# Editing a minibinder against a cytochrome c domain-containing protein

The target is a cytochrome c domain-containing protein from an Acidobacteriota bacterium.

Target sequence: MTNPLEGSEQARLAGAKLYARECASCHGPDGAGLGKAPRLNRHDVYNAPPGTLFWVLRNGSLRRGMPSFAHLPEPQRWQIVTYLRSLRSDDQPAR

Starting binder sequence: MYYEEFYRELGDFAAYDIVDEYGNPTVDEFADYARDFIRENMPDLSEYQFNLVFRFAIQRFERIMANQ

Folding the sequences together gives this model.
């Protein structure tokens, strides 16, 4: 499963807006964490395969308090994935 | 991969989902279900990433079975 929007700056910007609306209340601004849920600006998240991140968004984790985002159209879930993979940090560069 | 917490969360996911669906499988049955679960839902994991998720799933399953 591949992200059809990988590398798109337009998708990244749209994903940032969706992230702020749907995710930041739990995961914090720009994925920095907020105490309720783990921070997302970390190596194991932004280097995870795009299809795996997409599956997590579709499935959610109600047992752990993360809702499913299957109600979002697939392109919007891919925009969020594109944004999440852009949250790189210098502590673990991807090079 | 330097950090593994995300993959531990995926393994936990698999273990709870499998136990919810199949009840109390044997370790061998669980292992088969976990491989199928991970391959079907996360087909783009590398072999290394797959092994992490699988091992974490086994660990979580063992803790679930040890619970009252």
């Amino acid at each position: 499963m591949t992200n059809p929007l990988e590398g798109s700056e337009q998708a990244r910007l749209a994903g940032a807006k969706l992230y702020a609306r749907e995710c930041a209340s739990c995961h914090g601004p720009d994925g920095a964490g907020l105490g309720k849920a783990p921070r997302l600006n970390r190596h194991d998240v932004y280097n995870a395969p795009p299809g795996t991140l997409f599956w997590v968004l579709r499935n959610g984790s109600l047992r752990r308090g993360m809702p499913s985002f299957a109600h979002l159209p697939e392109p919007q879930r891919w925009q969020i994935v594109t944004y999440l993979r852009s949250l790189r940090s210098d502590d673990q560069p991807a090079r | 991969m330097y950090y593994e917490e995300f993959y531990r969360e995926l393994g936990d996911f698999a273990a709870y989902d499998i136990v919810d669906e199949y009840g109390n499988p044997t370790v061998d049955e669980f292992a088969d279900y976990a491989r199928d679960f991970i391959r079907e839902n996360m087909p783009d994991l590398s072999e290394y990433q797959f092994n992490l998720v699988f091992r974490f799933a086994i660990q979580r399953f063992e803790r679930i079975m040890a619970n009252q």

All structures and outcomes below are computed predictions, and none has been confirmed by experiment.

## 1. D12E and F13M

The first mutant carries D12E and F13M in the binder's first helix. Asp12 forms a salt bridge with target Arg64, and Phe13 lies against target Trp55, Asn59 and Ser61. With these edits, the complex is predicted to be more stable.

Glu12 keeps the bridge, Met13 meets target Trp55 and Ser61, and binder Asp17 gains a hydrogen bond to target Asn59. Flexible methionine may leave room for that bond, though neither edit is tested alone. This mutant becomes the baseline.

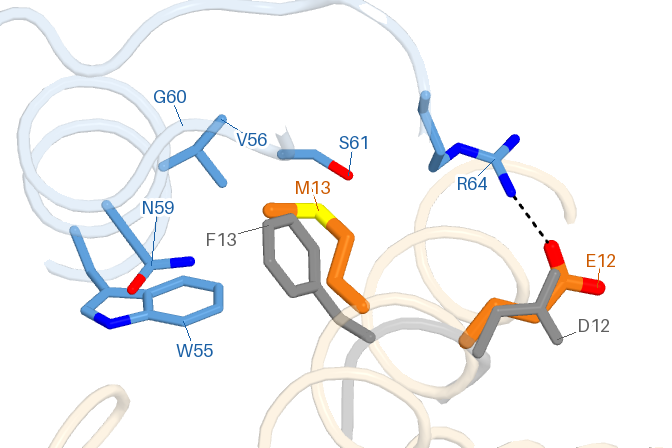
F13M and D12E, with old side chains in gray, new ones in orange, and target residues including Trp55, Asn59 and Arg64 in blue. In every panel, a dashed line is a polar contact in that particular model; the text goes by what most predictions agree on, which may be fewer bonds.

## 2. Y2R, Y16W and F37I

Binder Tyr2 grazes target Asp44, Tyr16 rests on target Arg63, and Phe37, in the second helix, contacts target Trp55. In the model, Y2R, Y16W and F37I together neither help nor hurt binding.

Arg2 and Trp16 keep the old contacts, while Ile37 loses touch with the target. The ring at position 37 therefore seems dispensable, unless the other edits compensate. The baseline stays.

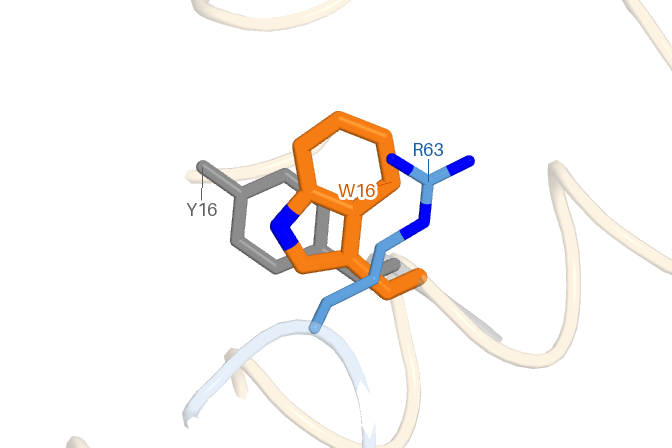
Y16W beside target Arg63.

## 3. N41V

Asn41, in the binder's second helix, leans on target Trp55 and hydrogen-bonds to target Arg58. For N41V, predicted binding to the target is lower.

Val41 still touches the tryptophan, but its side chain cannot form hydrogen bonds. Losing the polar amide is the likely cost, and Asn41 is retained.

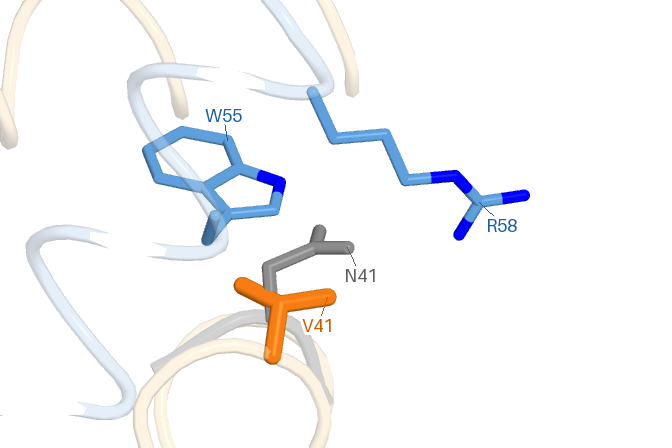
N41V with target Trp55 and Arg58.

## 4. E12D, M13F and R39E

E12D and M13F restore two starting residues, and R39E reverses a charge in the second helix. Binder Glu12 pairs with target Arg64, Met13 contacts target Trp55 and Ser61, and Arg39 has no lasting target contact. Against the baseline, this mutant is predicted to be a poorer binder.

Asp12 keeps the salt bridge, Phe13 meets target Trp55, Val56 and Ser61, and Glu39 stays off the interface. The result agrees with the first mutant in favoring glutamate and methionine as a pair, although R39E may contribute. The edits are dropped.

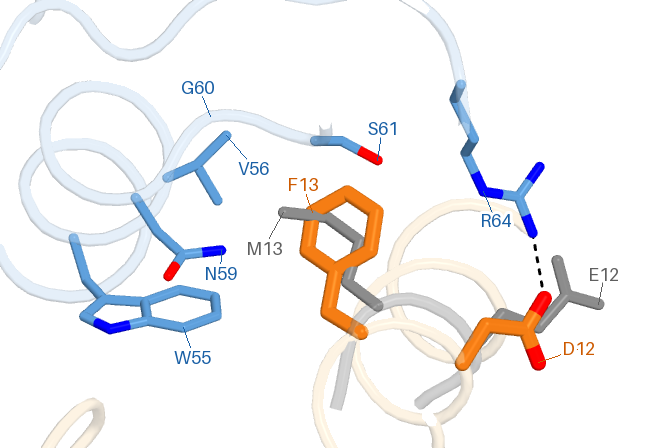
M13F and E12D near target Trp55, Val56, Ser61 and Arg64.

## 5. Y3H, Y16D and F37M

Binder Tyr3 brushes target Asp44, Tyr16 lies against target Arg63, and Phe37 against target Trp55. If the binder acquires Y3H, Y16D and F37M, the complex is expected to be more stable.

His3 now touches and hydrogen-bonds to target His43, while Asp16 and Met37 keep their predecessors' partners. The new bond, an acid beside an arginine, or a more adaptable fit around the tryptophan could each explain the gain. All three edits enter the baseline.

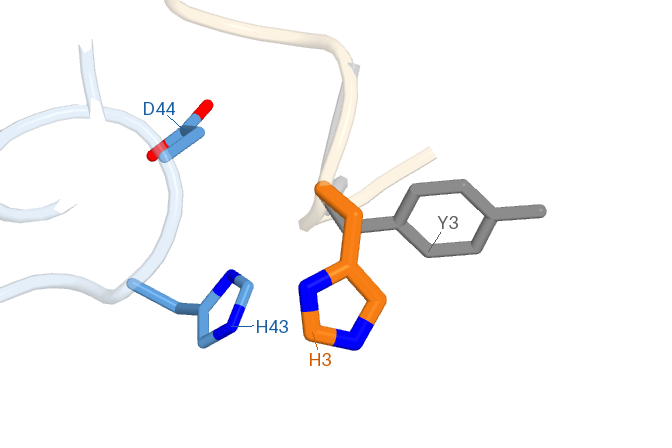
Y3H with target His43 and Asp44.

## 6. Y2F, D16N and N41D

Binder Tyr2 lightly touches target Asp44, Asp16 contacts target Arg63, and Asn41 contacts target Trp55. When modelled together, Y2F, D16N and N41D hurt binding severely.

The binder can no longer be placed reliably, so there are no new contacts to interpret. A charge beside the tryptophan may be costly, as may the loss of an acid near the arginine, but neither is isolated. The baseline is unchanged.

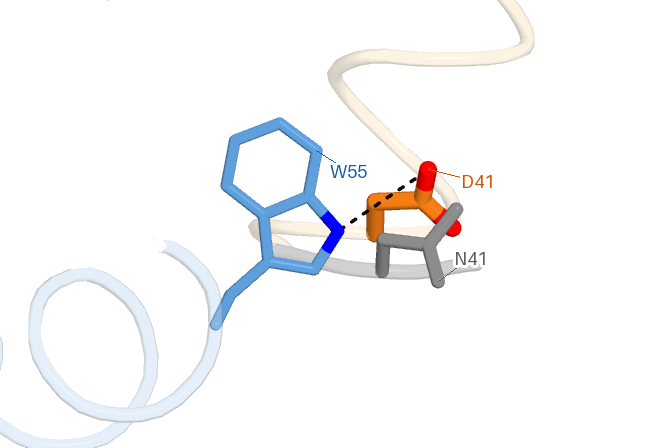
N41D near target Trp55.

## 7. H3D, L10V and D16E

In the binder's first helix, His3 hydrogen-bonds to target His43, Leu10 sits against target Thr52 and Trp55, and Asp16 meets target Arg63. For H3D, L10V and D16E, predicted binding is about steady.

Asp3 loses the bond and only grazes target Asp44, Val10 keeps both partners, and Glu16 adds a salt bridge to target Arg64. Binder Tyr7 and Met13 gain contacts with target Pro49 and Arg64, respectively, but binder Arg60 approaches the like-charged target Arg63. Gains and losses may cancel, and no edit is kept.

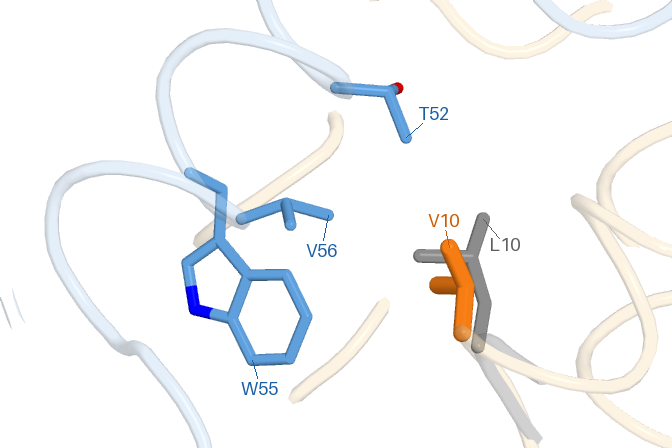
L10V with target Thr52, Trp55 and Val56.

## 8. H3Y, E9F and D20A

Binder His3 hydrogen-bonds to target His43, Glu9 pairs with target Arg42 and touches target Arg64, and Asp20 forms a salt bridge with target Arg63. Compared with the baseline, H3Y, E9F and D20A are predicted to give a poorer binder.

Tyr3 keeps contact without the bond, Phe9 reaches target Val56, Ser61 and Arg64, and Ala20 disengages. Target Trp55 gains a hydrogen bond from binder Asn41 but loses binder Leu10. The missing bridge at position 20 or crowding by the new ring could be responsible, among other changes. The mutant is set aside.

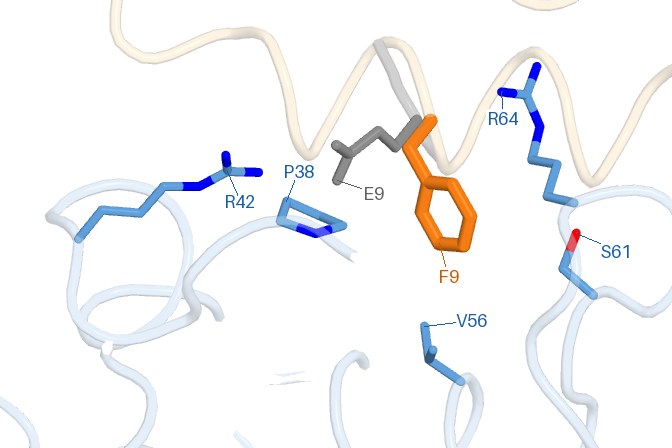
E9F among target Arg42, Val56, Ser61 and Arg64.

## 9. E9V

This mutant changes only binder Glu9, which bridges to target Arg42 and rests on target Arg64. Once the binder acquires E9V, the complex is predicted to be more stable.

Val9 keeps the Arg64 contact but gives up the salt bridge, and binder Phe6 loses its contact with target Thr52. The contacts do not explain the gain; perhaps a small nonpolar group is easier to bury here than a carboxylate. Loss of this bridge thus seems an unlikely cause of the previous result. E9V joins the baseline.

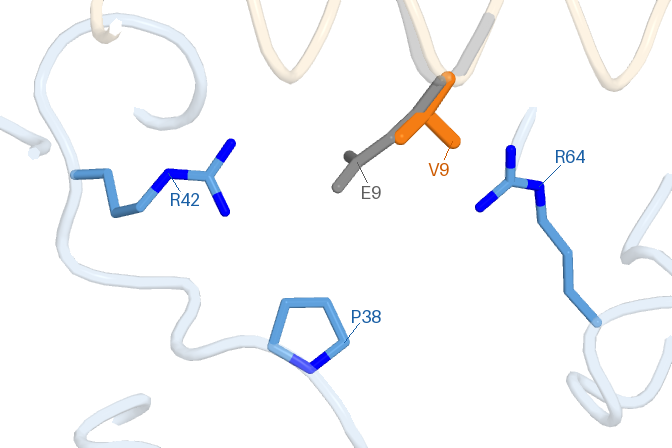
E9V with target Pro38, Arg42 and Arg64.

## 10. V19A

Val19, in the binder's first helix, makes no consistent contact with the target. By prediction, V19A neither helps nor hurts binding.

Ala19 also stays clear, which probably explains why trimming the side chain matters little. The baseline keeps valine.

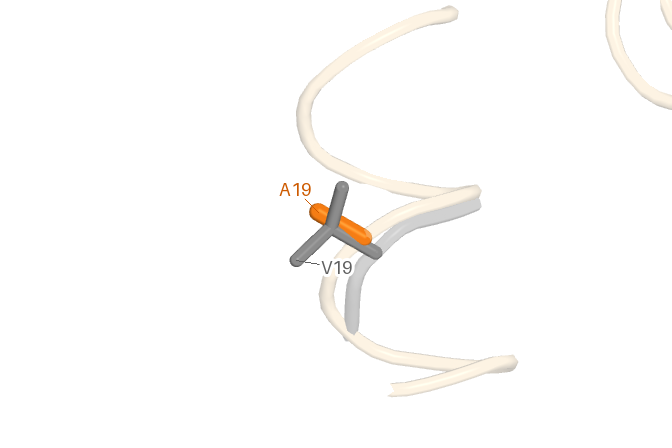
V19A, with no target residue near enough to show.

## 11. S46T

Ser46 lies in the loop between the binder's second and third helices, without a regular partner on the target. For S46T, computed binding is essentially steady.

Thr46 finds no partner either, so its extra methyl group appears to add nothing. Serine stays.

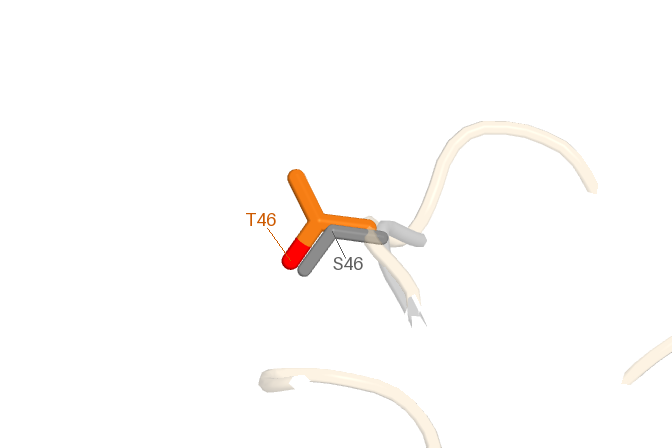
S46T, with no target residue close enough to appear.

## 12. H3Y, L10V and Y22H

In the current baseline, binder His3 only skims target His43 and Asp44, Leu10 contacts target Thr52 and Trp55, and Tyr22 is off the interface. H3Y, L10V and Y22H are predicted to leave the binder about as good as before.

Each new residue behaves like the old one. Binder Phe6, Tyr7 and Met13 gain contacts with target Thr52, Pro49 and Val56, respectively, so added contacts do not guarantee improvement. The edits are not carried forward.

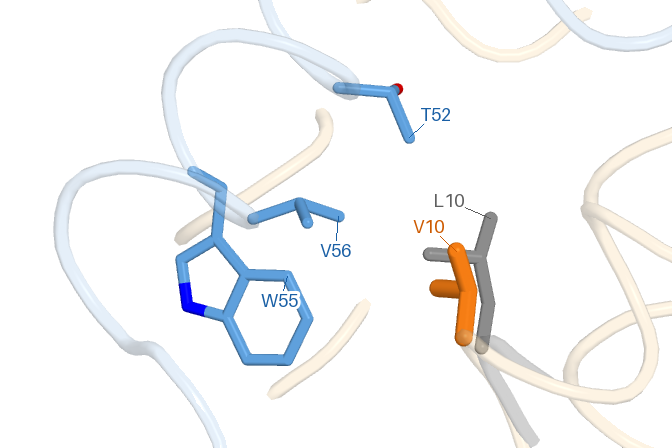
L10V beside target Thr52, Trp55 and Val56.

## 13. E12T and M37F

Binder Glu12 forms a salt bridge with target Arg64, and Met37 rests on target Trp55. With E12T and M37F, the complex is expected to be less stable.

Thr12 scarcely reaches the arginine, Phe37 keeps the tryptophan contact, and binder Arg60 comes close to target Arg63. Poorer charge complementarity is a plausible cause, though the restored ring may share responsibility. The baseline stands.

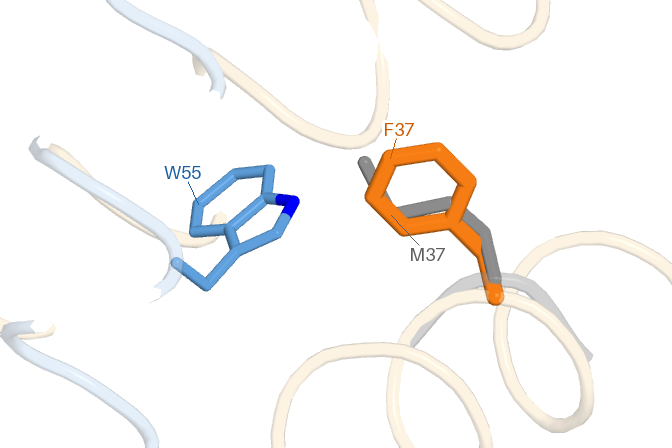
M37F against target Trp55.

## 14. L45V

Leu45, in the loop after the binder's second helix, nestles against target Pro49 and Thr52. In the model, L45V hurts binding greatly.

No dependable bound arrangement emerges. Valine is shorter and branches nearer the backbone, so it may fail to reach this patch or may distort the loop. Leucine is retained.

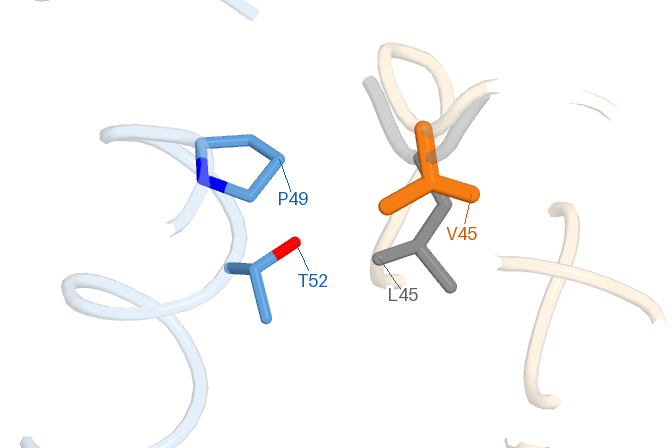
L45V laid onto the baseline's pose, with target Pro49 and Thr52.

## 15. M1S, Y2P and L10V

Binder Met1 has no stable target contact, Tyr2 brushes target Asp44, and Leu10 meets target Thr52 and Trp55. For M1S, Y2P and L10V, predicted binding is higher.

The edited positions keep their contact pattern, while binder Phe6, Tyr7 and Met13 gain the same contacts as in mutant 12. Since L10V also appears in two neutral mutants, the terminal edits or the combination may matter; proline often suits the start of a helix. All three edits enter the baseline.

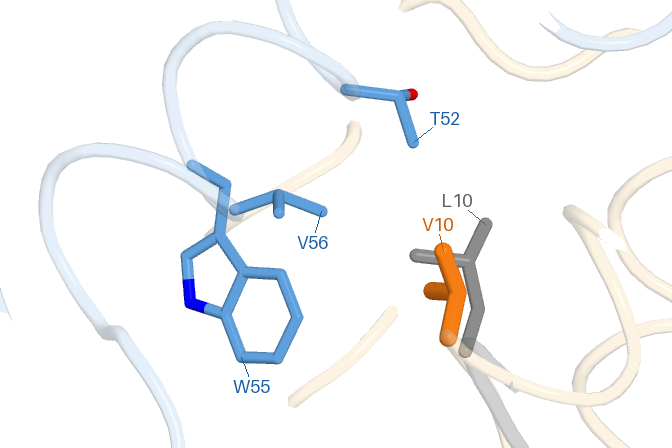
L10V facing target Thr52, Trp55 and Val56.

## 16. D16E

Binder Asp16 now both touches target Arg63 and forms a salt bridge with it. Against the baseline, D16E is predicted to leave binding about unchanged.

Glu16 still touches that arginine but bridges to target Arg64 instead. Binder Glu5 gains contact with target Arg42, while Val9 loses target Arg64 and Met13 loses target Val56. One bridge apparently substitutes for the other, and Asp16 stays.

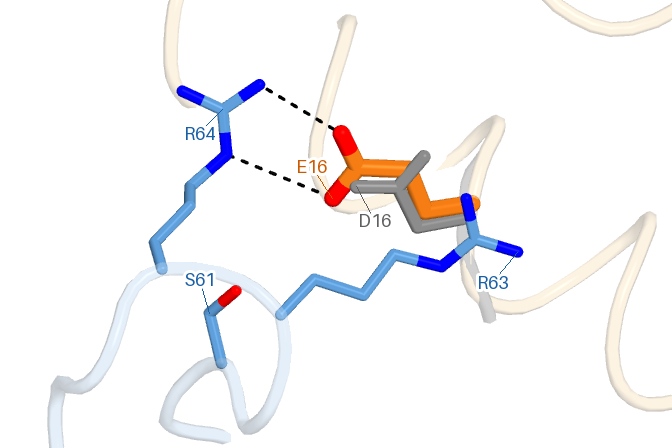
D16E with target Ser61, Arg63 and Arg64.

## The resulting design

The best design is mutant 15, which carries M1S, Y2P, Y3H, E9V, L10V, D12E, F13M, Y16D and F37M. It is predicted to bind far better than the starting binder, through a confidently modelled interface.

Final binder sequence: SPHEEFYRVVGEMAADDIVDEYGNPTVDEFADYARDMIRENMPDLSEYQFNLVFRFAIQRFERIMANQ

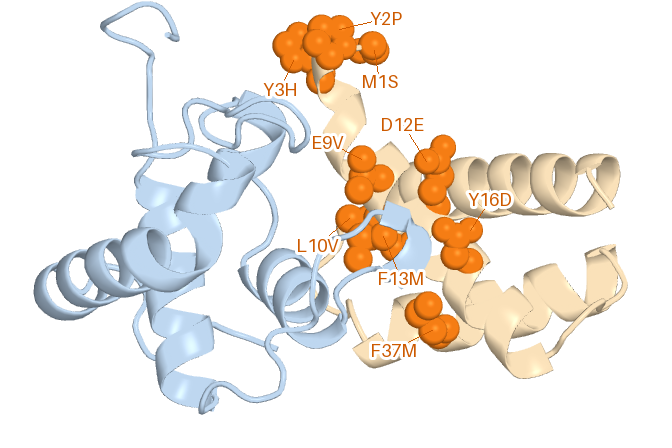
The final complex, with the target pale blue, the binder pale orange, and side chains that differ from the start as orange spheres.

## What this target wants from a binder

The predictions favor a largely nonpolar surface over target Thr52, Trp55 and Val56, supplied by binder Phe6, Val10, Met13, Met37 and Met42. Beside it, binder Asp44 hydrogen-bonds to target Gly51 and Thr52, and Leu45 rests on that threonine. The roles of binder Phe6, Met42 and Asp44 are inferred from contacts alone.

Target Arg63 and Arg64 appear to want acidic partners at binder positions 12, 16 and 20, with aspartate and glutamate serving about equally at 16. Binder position 9 favors valine over glutamate despite the lost salt bridge, and position 41 favors the neutral amide of asparagine.

The predictions argue against valine at binder positions 41 and 45. Less certainly, because the edits come in groups, they also disfavor an acid at 41, a bulky ring at 9, and removal of the acids at 12, 16 or 20. Small edits at 19 and 46, off the interface, make little predicted difference.